User: How does this starting minibinder sit on its target, the UPF0225 protein H5V45_06815 from Actinomycetes?

Target: MPLQQPCPCGSATSYDACCGRLHRGAVPAVTAEQLMRARYAAYALGEQDYLFRSWHPRTRPDDLEPSPGMTWTGLDVLDTVAGGPDDQEGEVAFVAHYRTAGGAGELRERSRFTRRAGRWVYVDGDAQVPLR

Starting design: MSRREELEERRRELLRLREALRGAGGKTLKELKEMIREEFGSGIVYMLGNFASPSEAEKTRNILMQFVAVHKANIAEELRRVEEELRRLQ

A model of the two together, with the target as the first chain:
Amino acid sequence: MPLQQPCPCGSATSYDACCGRLHRGAVPAVTAEQLMRARYAAYALGEQDYLFRSWHPRTRPDDLEPSPGMTWTGLDVLDTVAGGPDDQEGEVAFVAHYRTAGGAGELRERSRFTRRAGRWVYVDGDAQVPLR
Amino acid sequence: MSRREELEERRRELLRLREALRGAGGKTLKELKEMIREEFGSGIVYMLGNFASPSEAEKTRNILMQFVAVHKANIAEELRRVEEELRRLQ
């Protein structure tokens, strides 16, 4: 199917009009939340280059490769702290839903972001995998 | 593929996953990451974040063990459903 499908990040717009603009480099992320949504969509769609470019170099994994067997199935943004257009740091709390061969699950994380050379990048986060 | 054959294949997959998870508590962090990457994909490992210090390594291990616990429970439930449906097809 064409890129007219809904954006994986859960916005009301198509991928092409939402996170796809960030993935192809047409616009930078303006807020930490926008970056977080674009990174989620990149995981969901296998946009590994975007994940690499948007990760703080100090915290980025050495071997960031896709692996089959996992599907990201939804995103709920719960809260933000700072991370606006004029901020230098921000936090975004979210729930990411997924499915594996072993069944469905949720990843909860409060992610930290910082502005580096004028661009938002992901630093790290406090994650949980709820039992319920 | 027939419905019975699909269910048998699914059952074999679930049994393999159950066995892979059985020994998770005895693994080092490196071994646990490798098992999860191999069986469930690298995305979970990266989304759970990285660690930069020994205290972060313990946190990471605990989060991965939460993942294991969830999927042990999911596998058990799904096996029960698959085995029940196979019995109904006898």

Advisor: Binder helix 3 lays I44, M47 and L48 on a hydrophobic target patch that includes W72, Y98 and L107, while S42 and Y46 hydrogen-bond to the target's D63–E65 loop. Helix 4 runs along the target's A127–L131, and helices 1, 2 and 4 meet its T100–G102 turn. Structures and effects here are computed predictions, with nothing measured in a lab.

User: Take swaps as binder positions and their contacts as target residues. What about F to Y at position 40, H to T at 71 and N to L at 74?

Advisor: F40, on helix 2, rests on T100. On helix 4, H71 touches Y98 and G102, and N74 bonds to A104's backbone. The variant is predicted to bind far worse. No reliable pose emerges, so any of these swaps could be responsible.

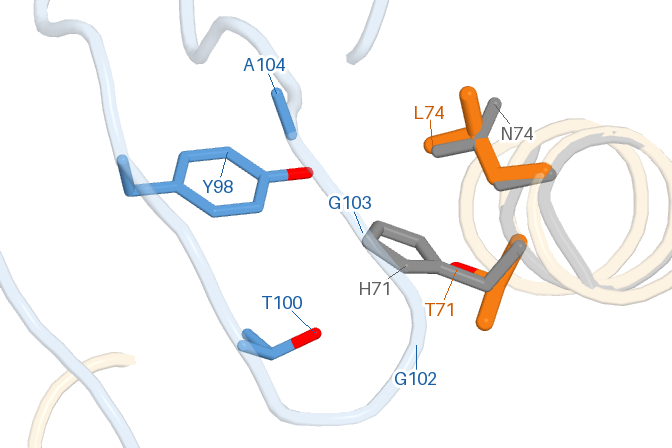
Binder swaps N74L and H71T laid onto the starting pose near Y98, T100 and A104, with old side chains gray, new ones orange and target residues blue. These views use one predicted model apiece and draw its polar contacts as dashes; a bond that most other predictions lack is treated as absent in the text.

User: And L to S at position 14, F to Y at 67 and N to A at 74?

Advisor: L14, on helix 1, grazes A101; F67, on helix 4, contacts Y98 and V129; N74 bonds to A104. This step ranks far lower, with no trustworthy pose. Both steps remove N74's amide, which may matter, though neither isolates it.

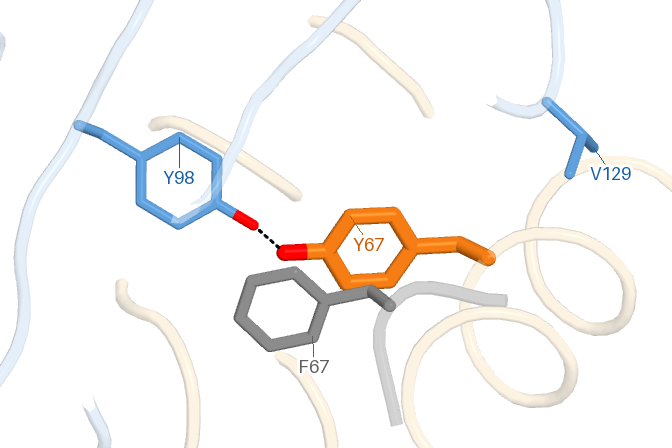
Binder swap F67Y beside the target's Y98 and V129.

User: G to S at position 43 and H to E at 71?

Advisor: G43, on helix 3, only brushes Y43, M70 and W72; H71 lies against Y98 and G102. The pair is expected to enhance affinity greatly and becomes the parent. S43 nestles against Y43 and hydrogen-bonds to W72, E71 bonds to T100, and F40 gains a backbone bond with M70. Small or flexible polar groups plausibly reach partners that the old residues miss.

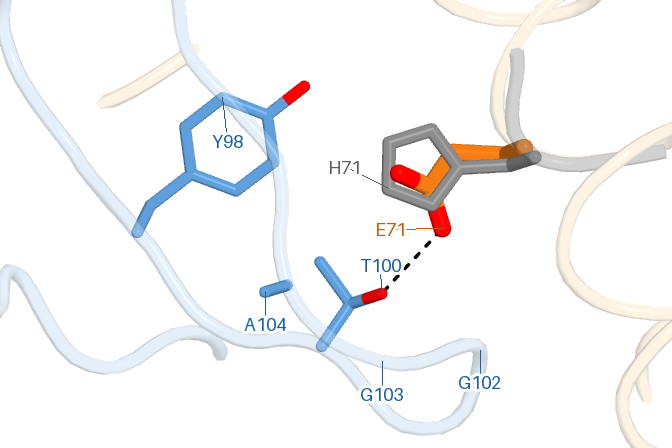
Binder swap H71E near the target's Y98, T100 and G102.

User: L to M at position 48, I to V at 63 and A to R at 73?

Advisor: L48 touches L107 and V129. On helix 4, I63 rests on A127 and A73 has no lasting contact. The predicted effect is negative. M48 loses V129, V63 adds Q128, and R73 sits near the target's R132, where like charges may repel.

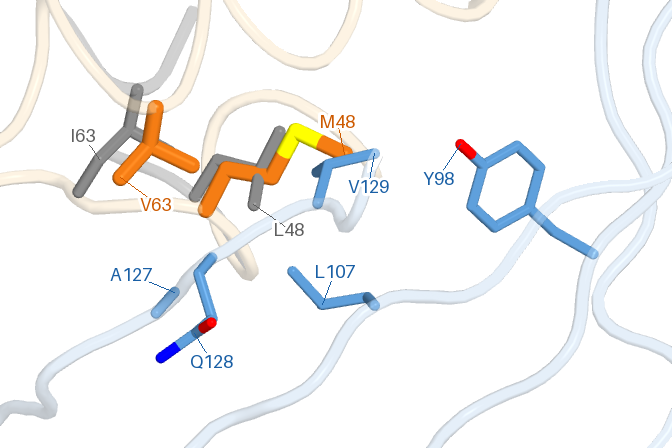
Binder swaps L48M and I63V near the target's L107, A127 and V129.

User: F to S at position 40, I to M at 44 and V to E at 70?

Advisor: F40 meets M70 and T100, I44 covers M70 and W72, and V70, on helix 4, touches V129 and L131. The variant comes out far behind in the prediction, with no dependable pose. Putting polar groups on two hydrophobic contacts is a possible cause.

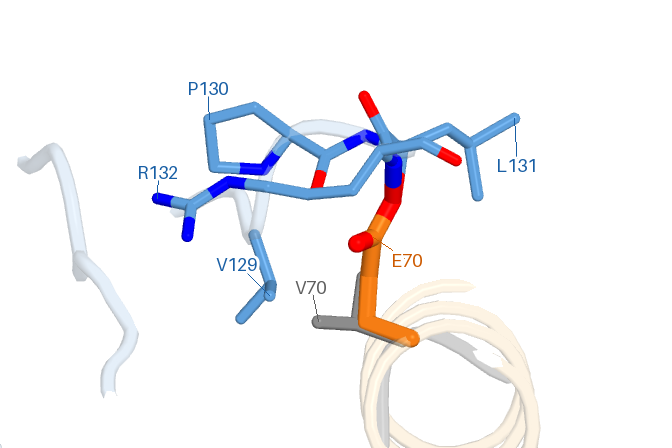
Binder swap V70E beside the target's V129–R132.

User: F to W at position 67 and V to A at 70?

Advisor: Both touch V129, with F67 also on Y98 and V70 on L131. These swaps are expected to reduce affinity sharply. W67 hydrogen-bonds to Y98, but A70 hardly reaches its partners and F40's bond with M70 disappears. The new bond apparently cannot offset a poorer fit.

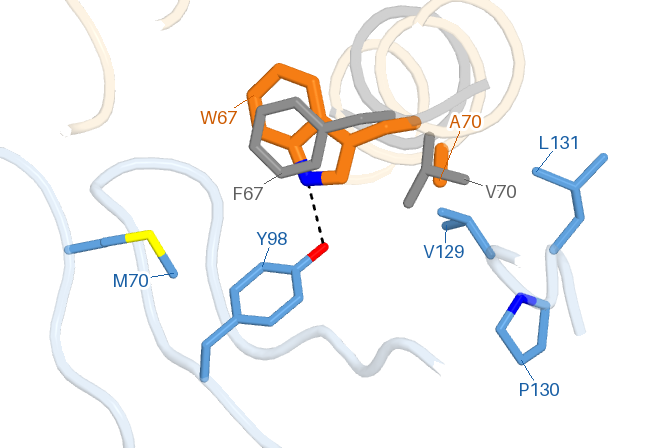
Binder swaps F67W and V70A near the target's Y98, V129 and L131.

User: S to P at position 42, N to Q at 50 and E to L at 56?

Advisor: S42 bonds to the backbone of E65 and S67. N50, in the loop after helix 3, skims Y122 and D124, while E56, on helix 4, has no steady partner. This ranks much lower. Q50 bonds to Y122, but P42 only leans on the target loop, and F40's bond with M70 goes. Proline cannot donate hydrogen bonds, which probably hurts here.

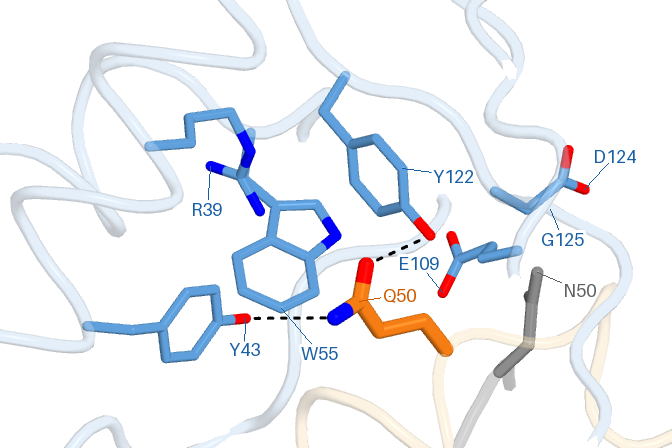
Binder swap N50Q near the target's Y122 and D124.

User: S to G at position 43, N to D at 50 and I to V at 63?

Advisor: S43 bonds to W72, N50 skims Y122 and D124, and I63 touches A127. The variant is predicted to bind worse. V63 keeps A127 and D50 brushes T59 and P61. G43 bonds to S67 through its backbone but loses W72, and F40 loses M70, suggesting that serine helps seat this region.

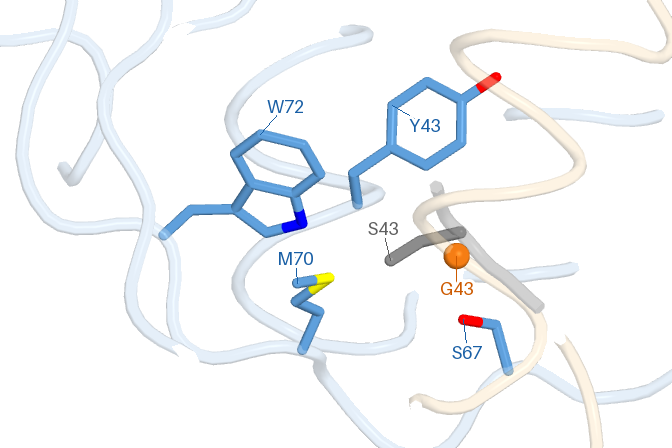
Binder swap S43G near the target's Y43, S67 and W72.

User: F to Q at position 40, N to K at 50 and Q to I at 66?

Advisor: F40 meets M70 and T100, N50 makes only glancing contact, and Q66, on helix 4, bonds to V129's backbone. The predicted effect is strongly negative, and the pose is uncertain. Every replacement of F40 so far fares badly, though always alongside other swaps.

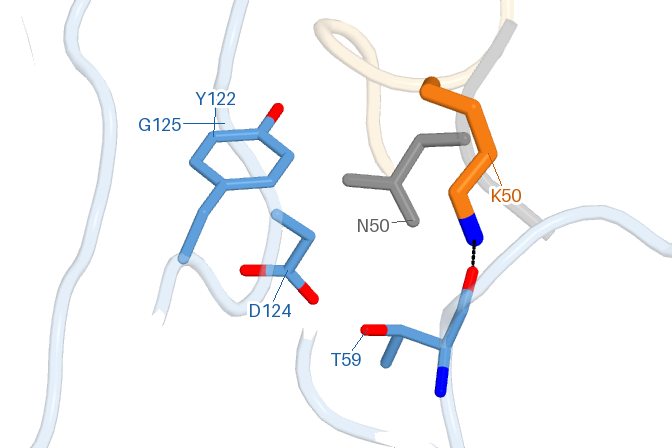
Binder swap N50K near the target's T59, Y122 and D124.

User: L to I at position 17, Y to Q at 46 and L to M at 48?

Advisor: L17, on helix 1, grazes A101. Y46 lies against Y43, P61 and L64 and bonds to the backbone of D63 and E65; L48 touches L107 and V129. This step comes out ahead in the prediction and becomes the parent. Q46 bonds to the backbone of L64 and E65, while I17 and M48 make only faint contact. A slim amide may suit this loop better than a ring, although the credit is shared.

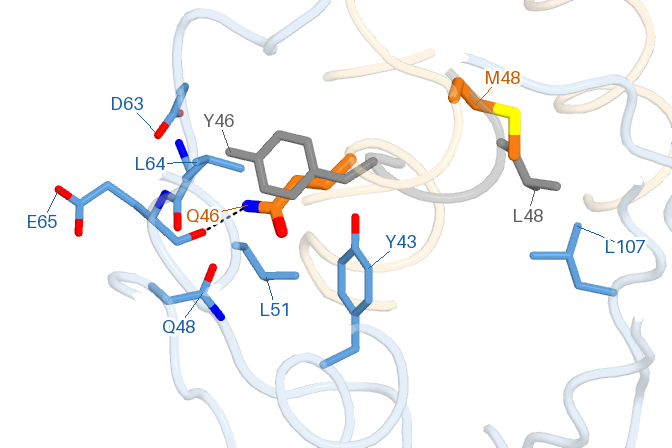
Binder swaps Y46Q and L48M near the target's L64, E65 and L107.

User: S to N at position 42, S to T at 43 and Q to F at 46?

Advisor: These helix 3 residues bond to E65 and S67, to W72, and to L64 and E65, respectively. The variant ranks far lower. N42 keeps only its own backbone's bond to S67, while T43 and F46 pack without hydrogen bonds. Losing that polar network is the likely cost.

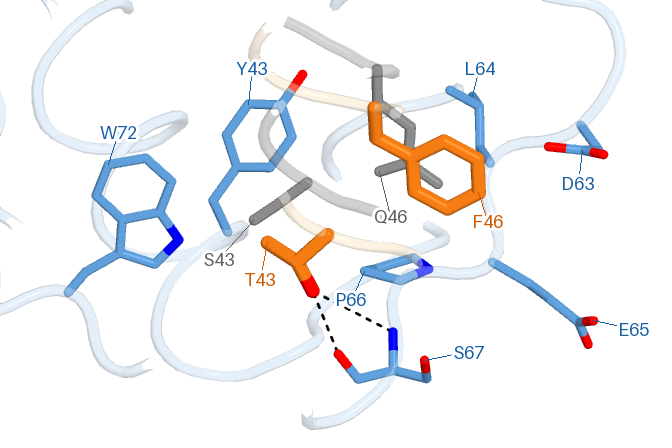
Binder swaps Q46F and S43T near the target's L64, E65 and W72.

User: I to L at position 63 and E to H at 71?

Advisor: I63 rests on A127 and E71 bonds to T100. The pair is predicted to bind much worse. L63 spreads onto Q128 and V129, and H71 bonds to Y98 instead. F40 loses M70 and N74 loses G102, both gained when E71 arrives, so glutamate may help position the binder.

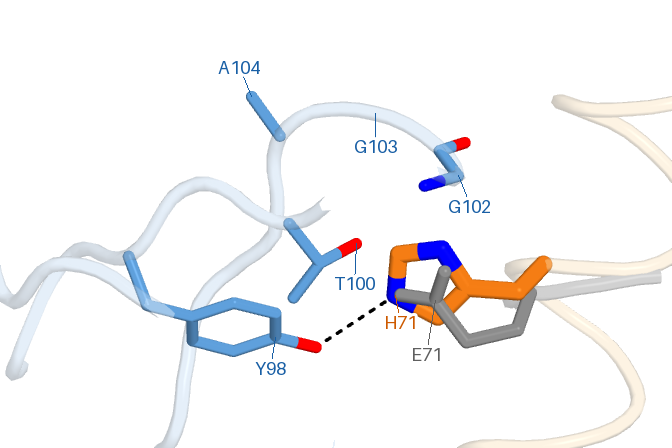
Binder swap E71H near the target's Y98, T100 and G102.

User: I to Y at position 44 and I to A at 75?

Advisor: I44 contacts M70 and L107; I75, on helix 4, covers G102. Together they are expected to reduce affinity greatly, and no convincing pose remains. Tyrosine may crowd its site while alanine falls short.

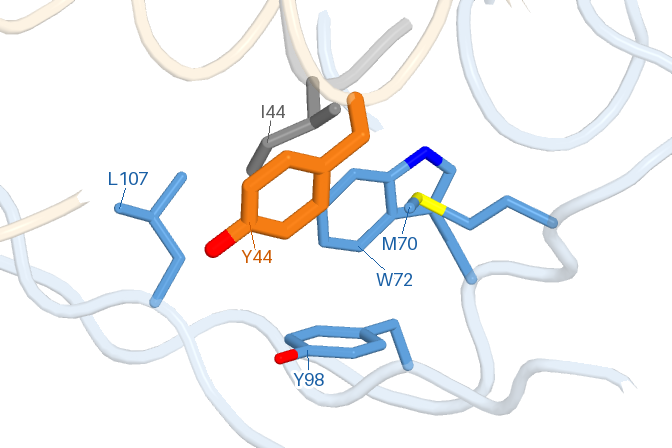
Binder swap I44Y among the target's M70, W72, Y98 and L107.

User: F to V at position 51, I to V at 63 and A to R at 73?

Advisor: Loop residue F51 has no stable contact, I63 touches A127, and A73 grazes L131. The predicted effect is positive, making this the parent. V63 keeps A127, and R73 lies along L131 and bonds to its backbone. Q46 gains a bond to the target's Q48, and N50 reaches P61 and D62. V63 and R73 also appear together in a lower-ranking step, so context matters; V51, itself without steady contact, might let the loop settle.

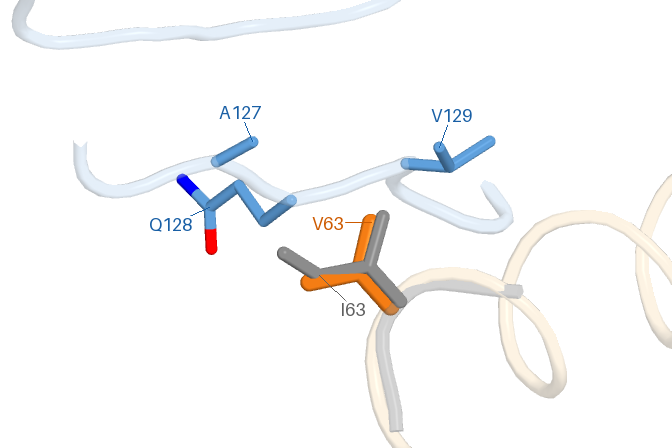
Binder swap I63V beside the target's A127–V129.

User: L to Y at position 14, Q to R at 46 and V to P at 63?

Advisor: L14 touches A101, Q46 bonds to Q48 and the D63–E65 backbone, and V63 rests on A127. This falls far behind in the prediction, without a credible pose. Proline may disrupt helix 4, and arginine may not reproduce the amide's bonds.

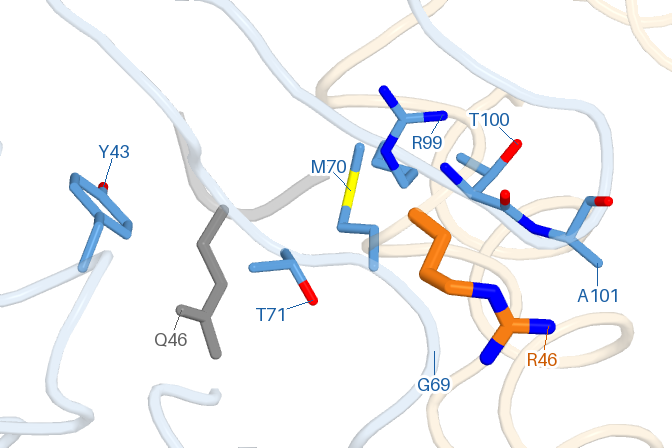
Binder swap Q46R laid onto the parent's pose, with the target's Y43, M70 and T100.

User: G to I at position 41, S to Y at 43 and A to S at 69?

Advisor: G41, just before helix 3, shares a backbone bond with P68. S43 bonds to W72, and A69, on helix 4, brushes L131. The step ranks much lower. S69 loses touch, while I41 and Y43 on the binder pack more widely but drop the P68 and W72 bonds. F40's bond with M70 also goes, so bulk probably pries this corner open.

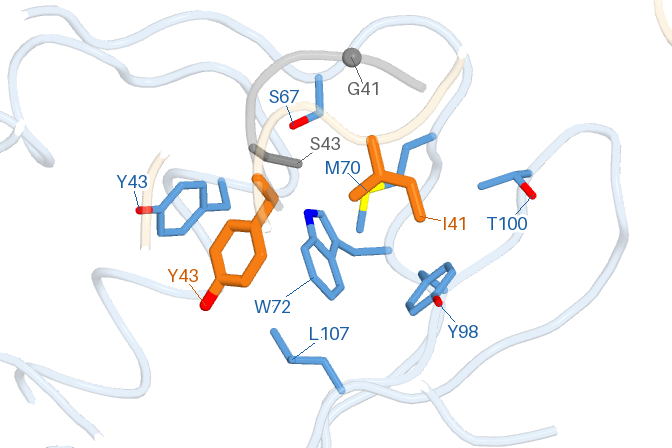
Binder swaps S43Y and G41I near the target's M70, W72 and Y98.

User: S to K at position 42, R to L at 73 and I to M at 75?

Advisor: S42 bonds to E65 and S67, R73 to L131, and I75 covers G102. The variant is predicted to bind far worse. M75 adds A101, but L73 hardly reaches L131. K42 stretches along D63–E65, seemingly displacing Q46, which loses its bonds to Q48, L64 and E65.

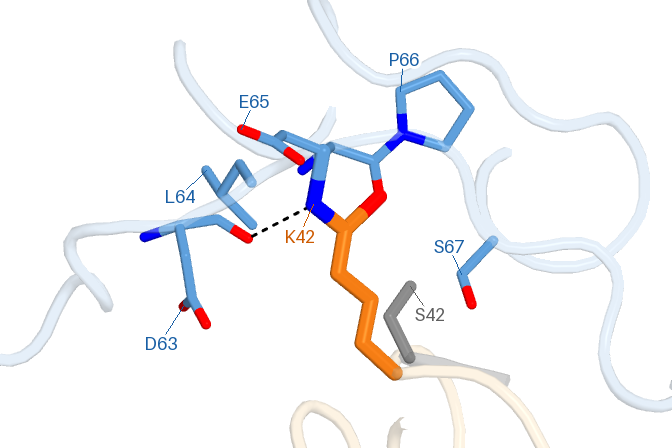
Binder swap S42K along the target's D63–S67.

User: E to T at position 39, Q to M at 46 and Q to V at 66?

Advisor: E39, on helix 2, grazes G69. Q46 bonds to Q48 and D63–E65, and Q66 to V129. The predicted effect is strongly negative. T39 still grazes G69, while M46 packs against Y43, W55 and L64, and V66 against V129 and L131. Both amides' bonds vanish, and hydrophobic contact apparently cannot replace them.

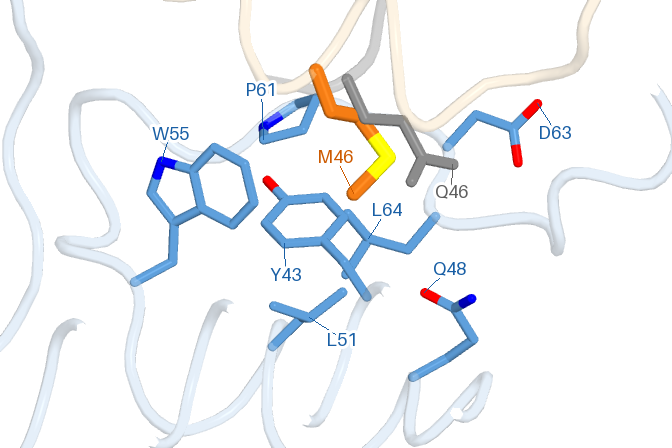
Binder swap Q46M near the target's Y43, Q48, W55 and L64.

User: Which design is best overall?

Advisor: The standing parent, which ranks far higher than the start. It carries I17, S43, Q46, M48, V51, V63, E71 and R73.

Final design: MSRREELEERRRELLRIREALRGAGGKTLKELKEMIREEFGSSIVQMMGNVASPSEAEKTRNVLMQFVAVEKRNIAEELRRVEEELRRLQ

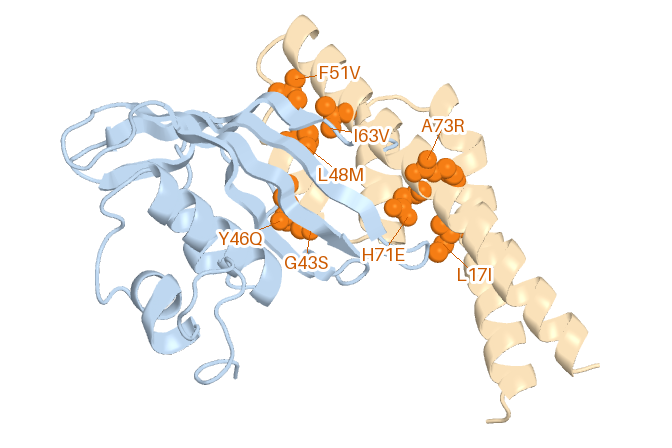
The final complex, with the target pale blue, the binder pale orange and side chains that differ from the start as orange spheres.

User: What does this target want from a binder?

Advisor: The predictions favor a hydrophobic center edged with hydrogen bonds, many to exposed target backbone. Binder F40, I44, M47, F67 and V70 supply the nonpolar contact, around the target's M70, W72, Y98, T100 and V129. Small G41, S42 and S43 fit against the target's E65–P68 loop and W72. Amides suit binder positions 46, 66 and 74, glutamate at 71 reaches T100, and arginine at 73 can reach L131.

Since swaps always come in groups, these preferences are inferences. The predictions argue against bulk at binder positions 41 to 44, proline at 42 or 63, polar replacements at 40 or 70, and trading the hydrogen-bonding amides for purely hydrophobic side chains.